Biochemist: The target is the probable chemoreceptor glutamine deamidase CheD from an unclassified Nitrospirota bacterium, or possibly one domain of it: MSNSETLQEVYTGEVRSTRRATLVSNAIGSCIAVMMIDEFRQTGGIAHVMLPGSAERAQQDCPFRYAENAIEELIRQMKDLGSRQSDLVAVLAGGGNVLRRPDDTICSMNIGSVLAGLERRRVPVAASSLGGMQRRKVRLDLSTRRVFHTLGDGCEEVLWQAVL

The starting minibinder is: GKILKTKEEAGEKLVELLEKGGDIDELFEVIENSPIFLEALEAAEAVLASNPKYEKLLDAFYDRLEANAPKYDKKFEEERAAQ

This is the structural model for those sequences.
Amino acid sequence: MSNSETLQEVYTGEVRSTRRATLVSNAIGSCIAVMMIDEFRQTGGIAHVMLPGSAERAQQDCPFRYAENAIEELIRQMKDLGSRQSDLVAVLAGGGNVLRRPDDTICSMNIGSVLAGLERRRVPVAASSLGGMQRRKVRLDLSTRRVFHTLGDGCEEVLWQAVL
Amino acid sequence: GKILKTKEEAGEKLVELLEKGGDIDELFEVIENSPIFLEALEAAEAVLASNPKYEKLLDAFYDRLEANAPKYDKKFEEERAAQ
């Protein structure tokens, strides 16, 4: 019996990858869900990034809160599941200025850091739902190879779908 | 001079509240009475986001912000004008 009922939540500062589960991240404000999908294999993962840049020595207890560390770990996990880095694409959601700061710094820095980190590692961004002032939820469904997002109180919508 | 130092002080106070089982109403009472309203909001988001056990409370936090956006936009402008 095919079963996408195996649902795993990826919380802030966590990185998870899988071949069979549905992955979700909820309550995404200024954080960014970096969803990574293998275009050819049925593997995918989410890094729920909270902060730009890299963890310093004092912050090594929660390194995956930081964009650089989280992206590196997500790629490592995807490779452990059999992916090749050249086959990976990213789908991004988050970076919403939900606090409505007029001088939005953290959202812009998170977005910039994630984009730069992916570019350096040659992982293209296939779709994104970034910025604005609304929170998001995401769902990565590996059985259908689709990424869904919910913006604010809106309906869930397809953000990205694999061609294959 | 400023009585409250920073987002760090707000964060410590909010952690204390949450460890005692504080709810969303108590959380916003602390935030709304803070002389550093925006920094207190930032601290609250960071604290709530840092621990999975607070996920439902984080959702409620965002719900409250969205429902009261005009009120909080106004508070922010008043805080900036006082500088």
């Amino acid at each position: 019996m095919s079963n996408s009922e195996t649902l795993q939540e990826v919380y802030t500062g966590e990185v998870r990858s899988t071949r069979r589960a549905t992955l979700v991240s909820n309550a995404i404000g200024s954080c960014i869900a970096v969803m990574m999908i293998d275009e050819f294999r049925q593997t995918g993962g989410i890094a729920h990034v909270m902060l730009p840049g890299s963890a310093e020595r004092a912050q090594q207890d929660c390194p995956f809160r930081y964009a650089e560390n989280a992206i590196e770990e997500l790629i490592r996990q995807m490779k452990d599941l059999g992916s090749r880095q050249s086959d990976l694409v990213a789908v991004l959601a988050g970076g919403g200025n939900v606090l409505r700061r007029p001088d939005d710094t953290i959202c812009s820095m998170n977005i910039g850091s994630v984009l730069a980190g992916l570019e350096r590692r040659r992982v293209p961004v296939a779709a994104s739902s970034l910025g604005g002032m609304q929170r998001r939820k995401v769902r990565l469904d590996l059985s259908t190879r689709r990424v869904f997002h919910t913006l604010g109180d809106g309906c869930e919508e397809v953000l990205w779908q694999a061609v294959l | 001079g400023k009585i409250l130092k920073t987002k760090e002080e707000a964060g410590e106070k909010l952690v204390e509240l949450l460890e005692k089982g504080g709810d969303i109403d108590e959380l916003f009472e602390v935030i709304e009475n803070s002389p550093i309203f925006l920094e207190a909001l930032e601290a609250a988001e960071a604290v709530l986001a840092s621990n999975p056990k607070y996920e439902k409370l984080l959702d409620a936090f965002y719900d409250r912000l969205e429902a009261n956006a005009p009120k909080y936009d106004k508070k922010f402008e008043e805080e900036r004008a006082a500088q």

Structural biologist: Every structure and outcome here comes from a prediction model, with nothing measured in a lab.

Biochemist: The first mutant carries L38R in the binder's third helix and D73E in its fourth. How does it fare?

Structural biologist: It is a far better predicted binder and becomes the parent, the design that further substitutions build on. L38 lies against target R101, whereas R38 hydrogen-bonds to the backbone of target R100 and touches P102. Trading a greasy side chain beside arginine for a long hydrogen-bond donor plausibly helps. E73 keeps the aspartate's salt bridge to target R100, with longer reach. Neither substitution can take sole credit.

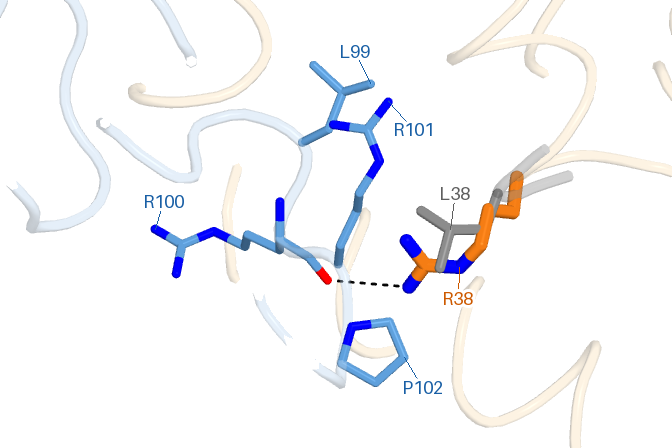
L38R beside target R100, R101 and P102, with the old side chain gray, the new one orange and target residues blue. Throughout, dashed lines are the polar contacts of just the one model drawn; only those that persist from model to model count as bonds in the text.

Biochemist: What about E45M with D59W?

Structural biologist: That gives a far poorer predicted binder, which the model cannot place reliably. In the parent, E45 touches target L99 and pairs with R101, while D59 pairs with target R135. Both salt bridges become impossible, and tryptophan may also be too bulky.

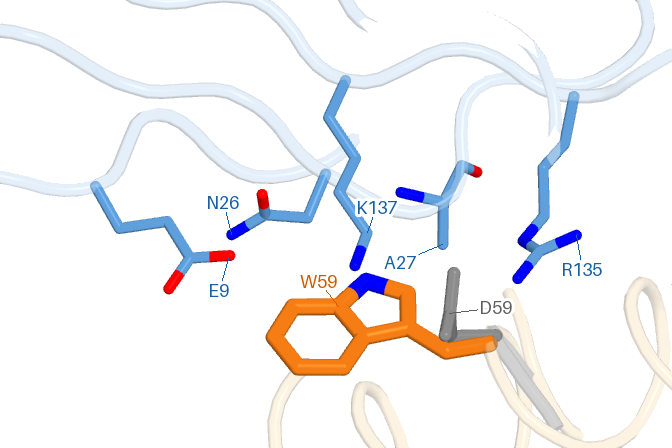
D59W laid onto the parent's pose, near target N26, R135 and K137.

Biochemist: Suppose the leucine returns, R38L, alongside D59E.

Structural biologist: The mutant is a far poorer predicted binder, so the parent stays. L38 rests on target R101 again, without the hydrogen bond to R100. E59 keeps its charge but leaves target R135 for A27, and binder E55 loses its hydrogen bond to target N26. Length may matter at 59, though the reversal at 38 could also explain the drop.

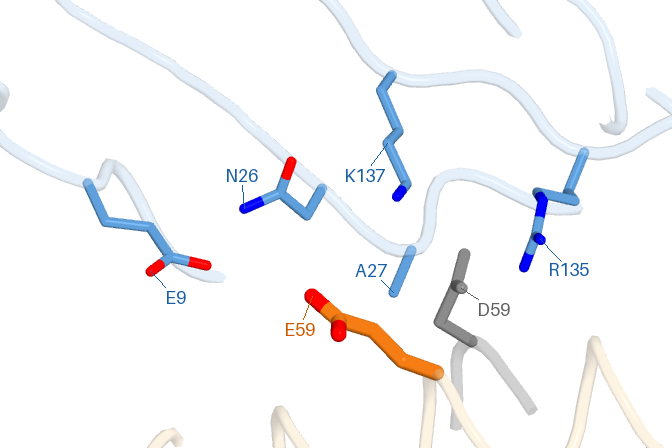
D59E among target N26, A27, R135 and K137.

Biochemist: And E45D in the third helix with Y62S in the fourth?

Structural biologist: A far poorer predicted binder, with no dependable placement. The parent's Y62 spreads across target A27, G29, V98, L99 and R135, a largely nonpolar patch that serine is too small to cover. Aspartate at 45 retains the charge but may fall short of target R101.

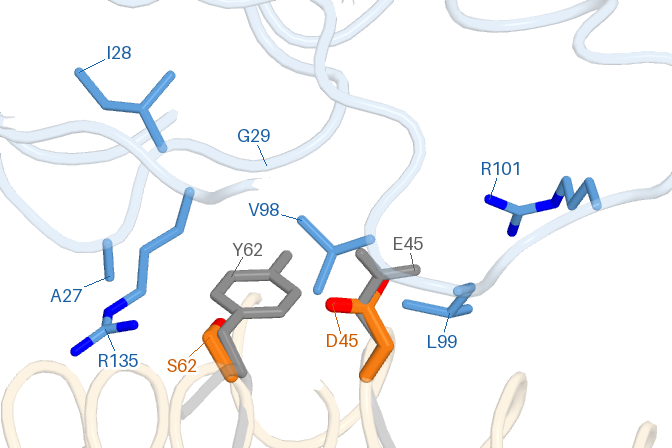
Y62S and E45D laid onto the parent's pose, near target A27, V98, L99, R101 and R135.

Biochemist: How do two amides do, E42Q and E73Q?

Structural biologist: They make a far poorer predicted binder, and its position is uncertain. In the parent, E42 forms a salt bridge with target R101, and E73 with target R100. Glutamine has nearly the same shape without the charge, which suggests that at least one of these pairings matters.

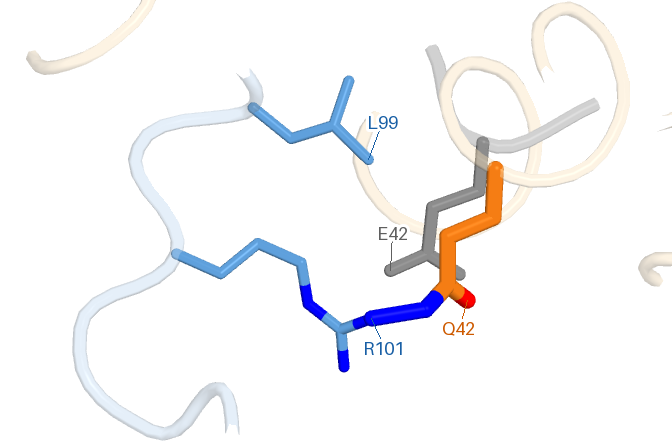
E42Q beside target L99 and R101.

Biochemist: What happens with D59A and Y62I, both in the fourth helix?

Structural biologist: The result is a far poorer predicted binder that finds no convincing pose. Alanine cannot replace the salt bridge from D59 to target R135. Isoleucine is hydrophobic, but short and branched, so it probably cannot span the patch from target A27 to L99 as a flat ring does.

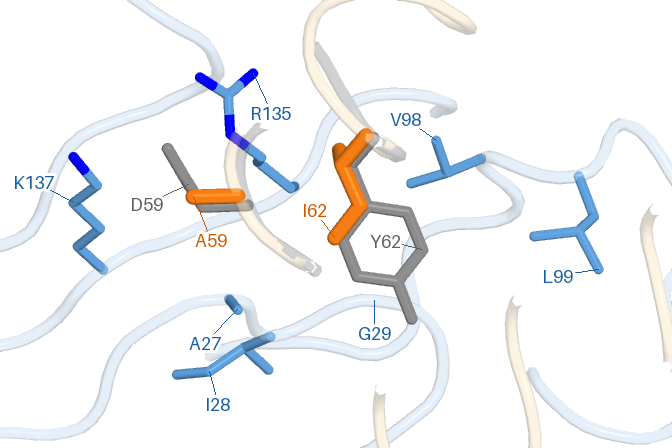
Y62I and D59A laid onto the parent's pose, near target A27, V98, L99 and R135.

Biochemist: Next is R38D with E66T.

Structural biologist: This mutant is a far poorer predicted binder, without a trustworthy complex. Aspartate cannot donate the hydrogen bond that R38 gives the backbone of target R100. The parent's E66 lies along target V98 and Q134 and holds R135 by both a salt bridge and a backbone hydrogen bond. Short, neutral threonine is unlikely to do all that.

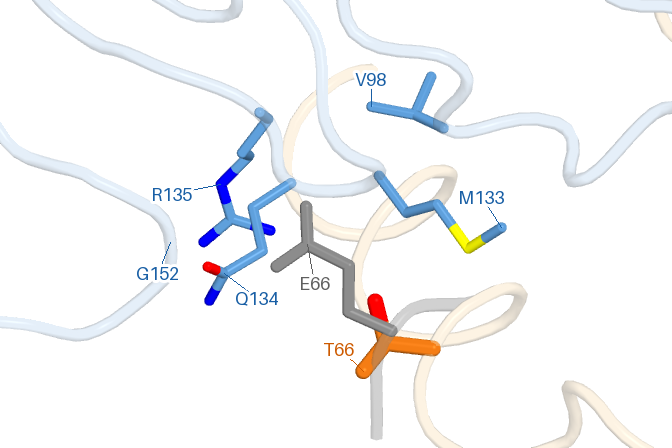
E66T near target V98, Q134 and R135.

Biochemist: What of V30A in the second helix, plus L58M in the fourth?

Structural biologist: They yield a far poorer predicted binder, and the docking is unresolved. In the parent, V30 has no consistent contact with the target, and L58 touches only target A27. Those contacts don't explain so large a drop; disturbed packing within the binder is one possibility.

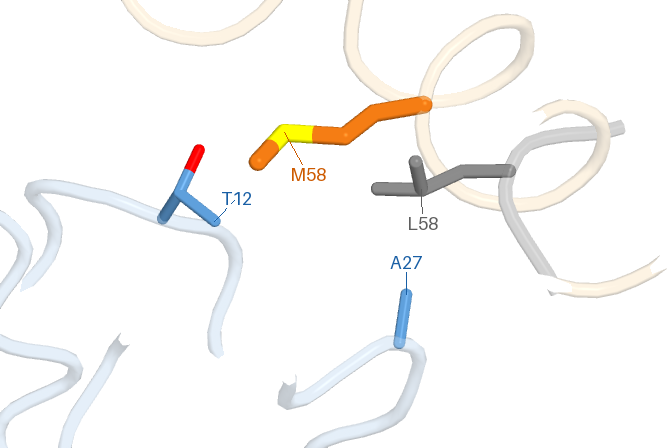
L58M near target T12 and A27.

Biochemist: And two charge reversals, E45K and E55K?

Structural biologist: Together they make a far poorer predicted binder, with no reliable arrangement. Lysine at 45 would face target R101, replacing attraction with repulsion. The parent's E55 sits near the like-charged target E9, so lysine might seem attractive there, but E55 also touches target Y11 and hydrogen-bonds to N26. Any benefit at 55 is hidden in this pair.

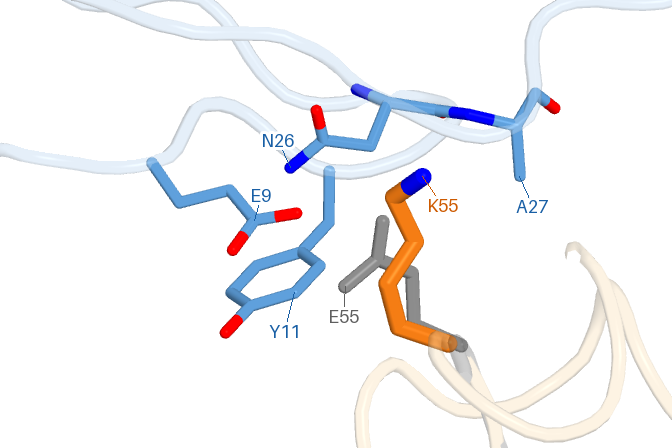
E55K laid onto the parent's pose, near target E9, Y11 and N26.

Biochemist: How about A49Q in the third helix and D63S in the fourth?

Structural biologist: This one is a better predicted binder, and both substitutions pass into the new parent. D63 forms a salt bridge with target R135 but sits close to the negative D153. Serine gives up the bridge and hydrogen-bonds to D153 instead, plausibly turning a repulsion into a favorable contact, while binder D59 and E66 still engage R135. A49 only grazes target T12, and Q49 also brushes C31 and M50. The contacts point toward the serine, but the two effects aren't separated.

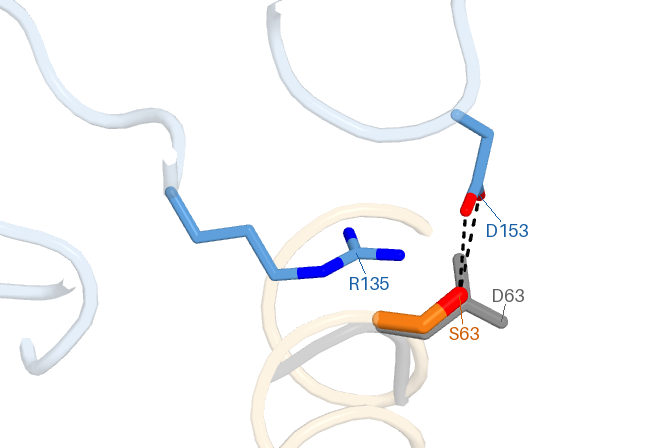
D63S beside target R135 and D153.

Biochemist: What do L41F and Y62H do?

Structural biologist: They give a poorer predicted binder, so neither is kept. L41 just reaches target L99, and F41 makes no lasting contact. H62 retains target V98 and R135 but loses A27, G29 and L99. A smaller, more polar ring seems to cover this patch less well.

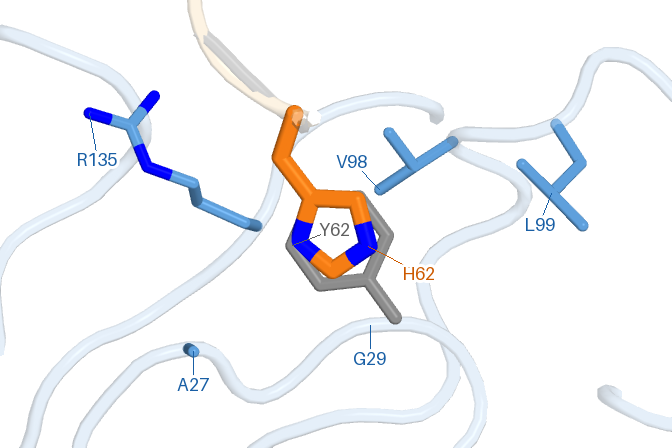
Y62H among target A27, G29, V98, L99 and R135.

Biochemist: Then E45P with Y62K?

Structural biologist: That is a far poorer predicted binder, which the model fails to seat convincingly. In this parent E45 rests against target L99, and proline there could distort the third helix. Lysine at 62 would swap the broad ring for a flexible chain, bringing positive charge toward target R135.

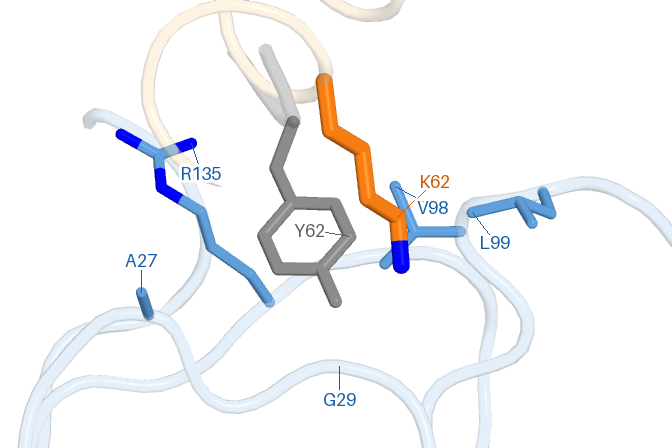
Y62K laid onto the parent's pose, near target A27, V98, L99 and R135.

Biochemist: And Y62F together with F76M?

Structural biologist: It is a comparable predicted binder, and the parent is retained. F62 touches the same target residues as tyrosine, suggesting that the ring matters and the hydroxyl is dispensable. F76 only skims target L99 and R100, while M76 settles against R100 with no evident net gain.

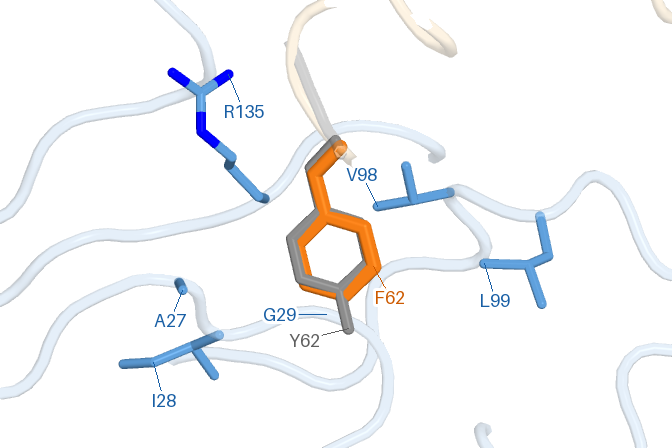
Y62F among target A27, G29, V98, L99 and R135.

Biochemist: What comes of E42R and D59K?

Structural biologist: A far poorer predicted binder. R42 finds a salt bridge with target D104 and touches L99 and I106, but it now shares a charge with nearby R101, the glutamate's partner. K59 moves to target N26, abandoning the bridges that D59 makes in this parent with R135 and K137. Binder R38 also loses its hydrogen bond to target R100. The new contacts evidently don't compensate.

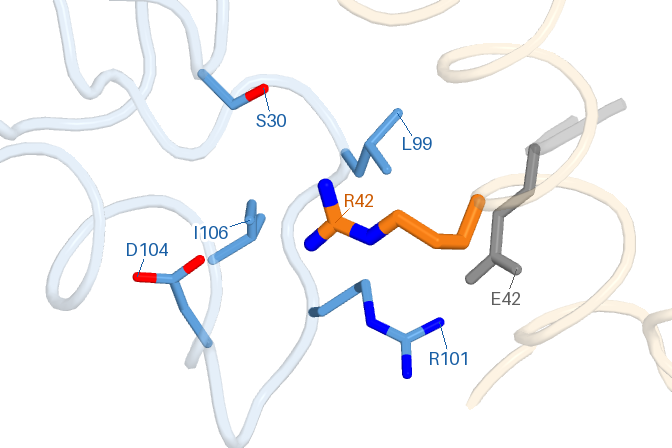
E42R near target L99, R101, D104 and I106.

Biochemist: How does E45V with E66Q compare?

Structural biologist: It comes out a poorer predicted binder and is set aside. V45 preserves the contact with target L99. Q66 keeps only target Q134, losing V98 and both bonds to R135, and binder Y62 and L65 slip off target L99. The negative charge at 66 appears useful despite nearby target D153, though valine may share the blame.

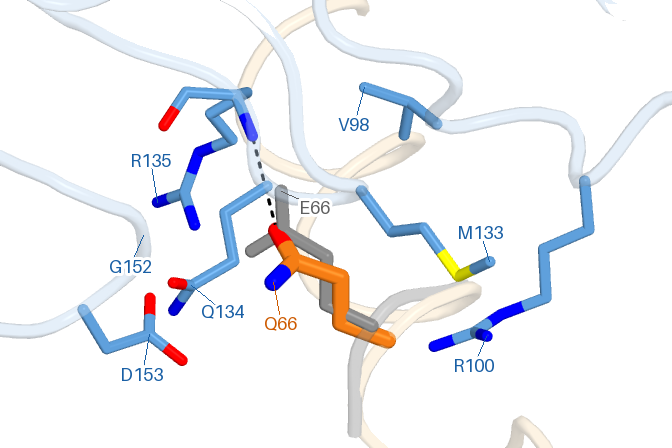
E66Q near target V98, Q134, R135 and D153.

Biochemist: And P52M, in the loop before the fourth helix, with E66N?

Structural biologist: This too is a poorer predicted binder, leaving the parent in place. Methionine lies against target Y11 just as proline does, though it would stiffen the loop less. N66 merely grazes target R100 and Q134 and no longer holds R135, while binder Y62 and L65 again lose target L99. That fits a need for both reach and charge at 66.

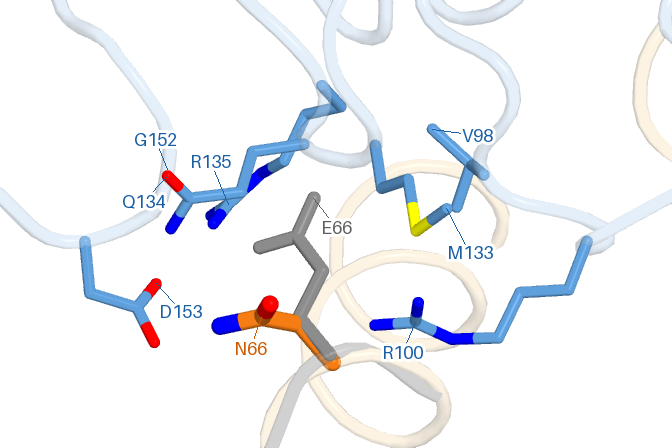
E66N near target R100, Q134, R135 and D153.

Biochemist: Which design is best overall?

Structural biologist: The one carrying L38R, A49Q, D63S and D73E, a far better predicted binder than the start, with a confidently modelled interface: GKILKTKEEAGEKLVELLEKGGDIDELFEVIENSPIFREALEAAEAVLQSNPKYEKLLDAFYSRLEANAPKYEKKFEEERAAQ

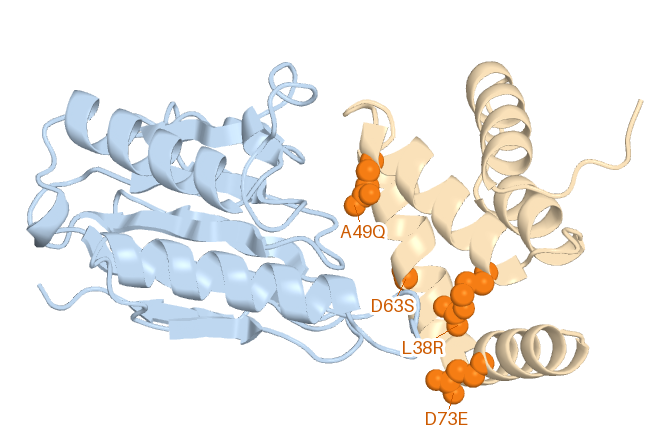
The final complex, target pale blue and binder pale orange, with side chains that differ from the start as orange spheres.

Biochemist: So what does this target want from a binder?

Structural biologist: The predictions favor an aromatic ring surrounded by well-placed acids, although paired substitutions leave each position's share uncertain. Binder position 62 suits tyrosine or phenylalanine over the target's A27, G29, V98 and L99, flanked by leucines at 58 and 65. Binder D59 and E66 hold target R135, while E42 and E73 meet target R101 and R100. Arginine at 38 donates a hydrogen bond to the target backbone, and a small neutral hydroxyl at 63 suits target D153. At the edge, binder P52 and E55 cover target Y11, with E55 bonding to N26.

The predictions argue against neutralizing or reversing the acids that face the target's arginines, lengthening D59, or putting a small, branched or charged residue at 62. They also favor leaving E45 in place, since every mutant that replaces it fares worse.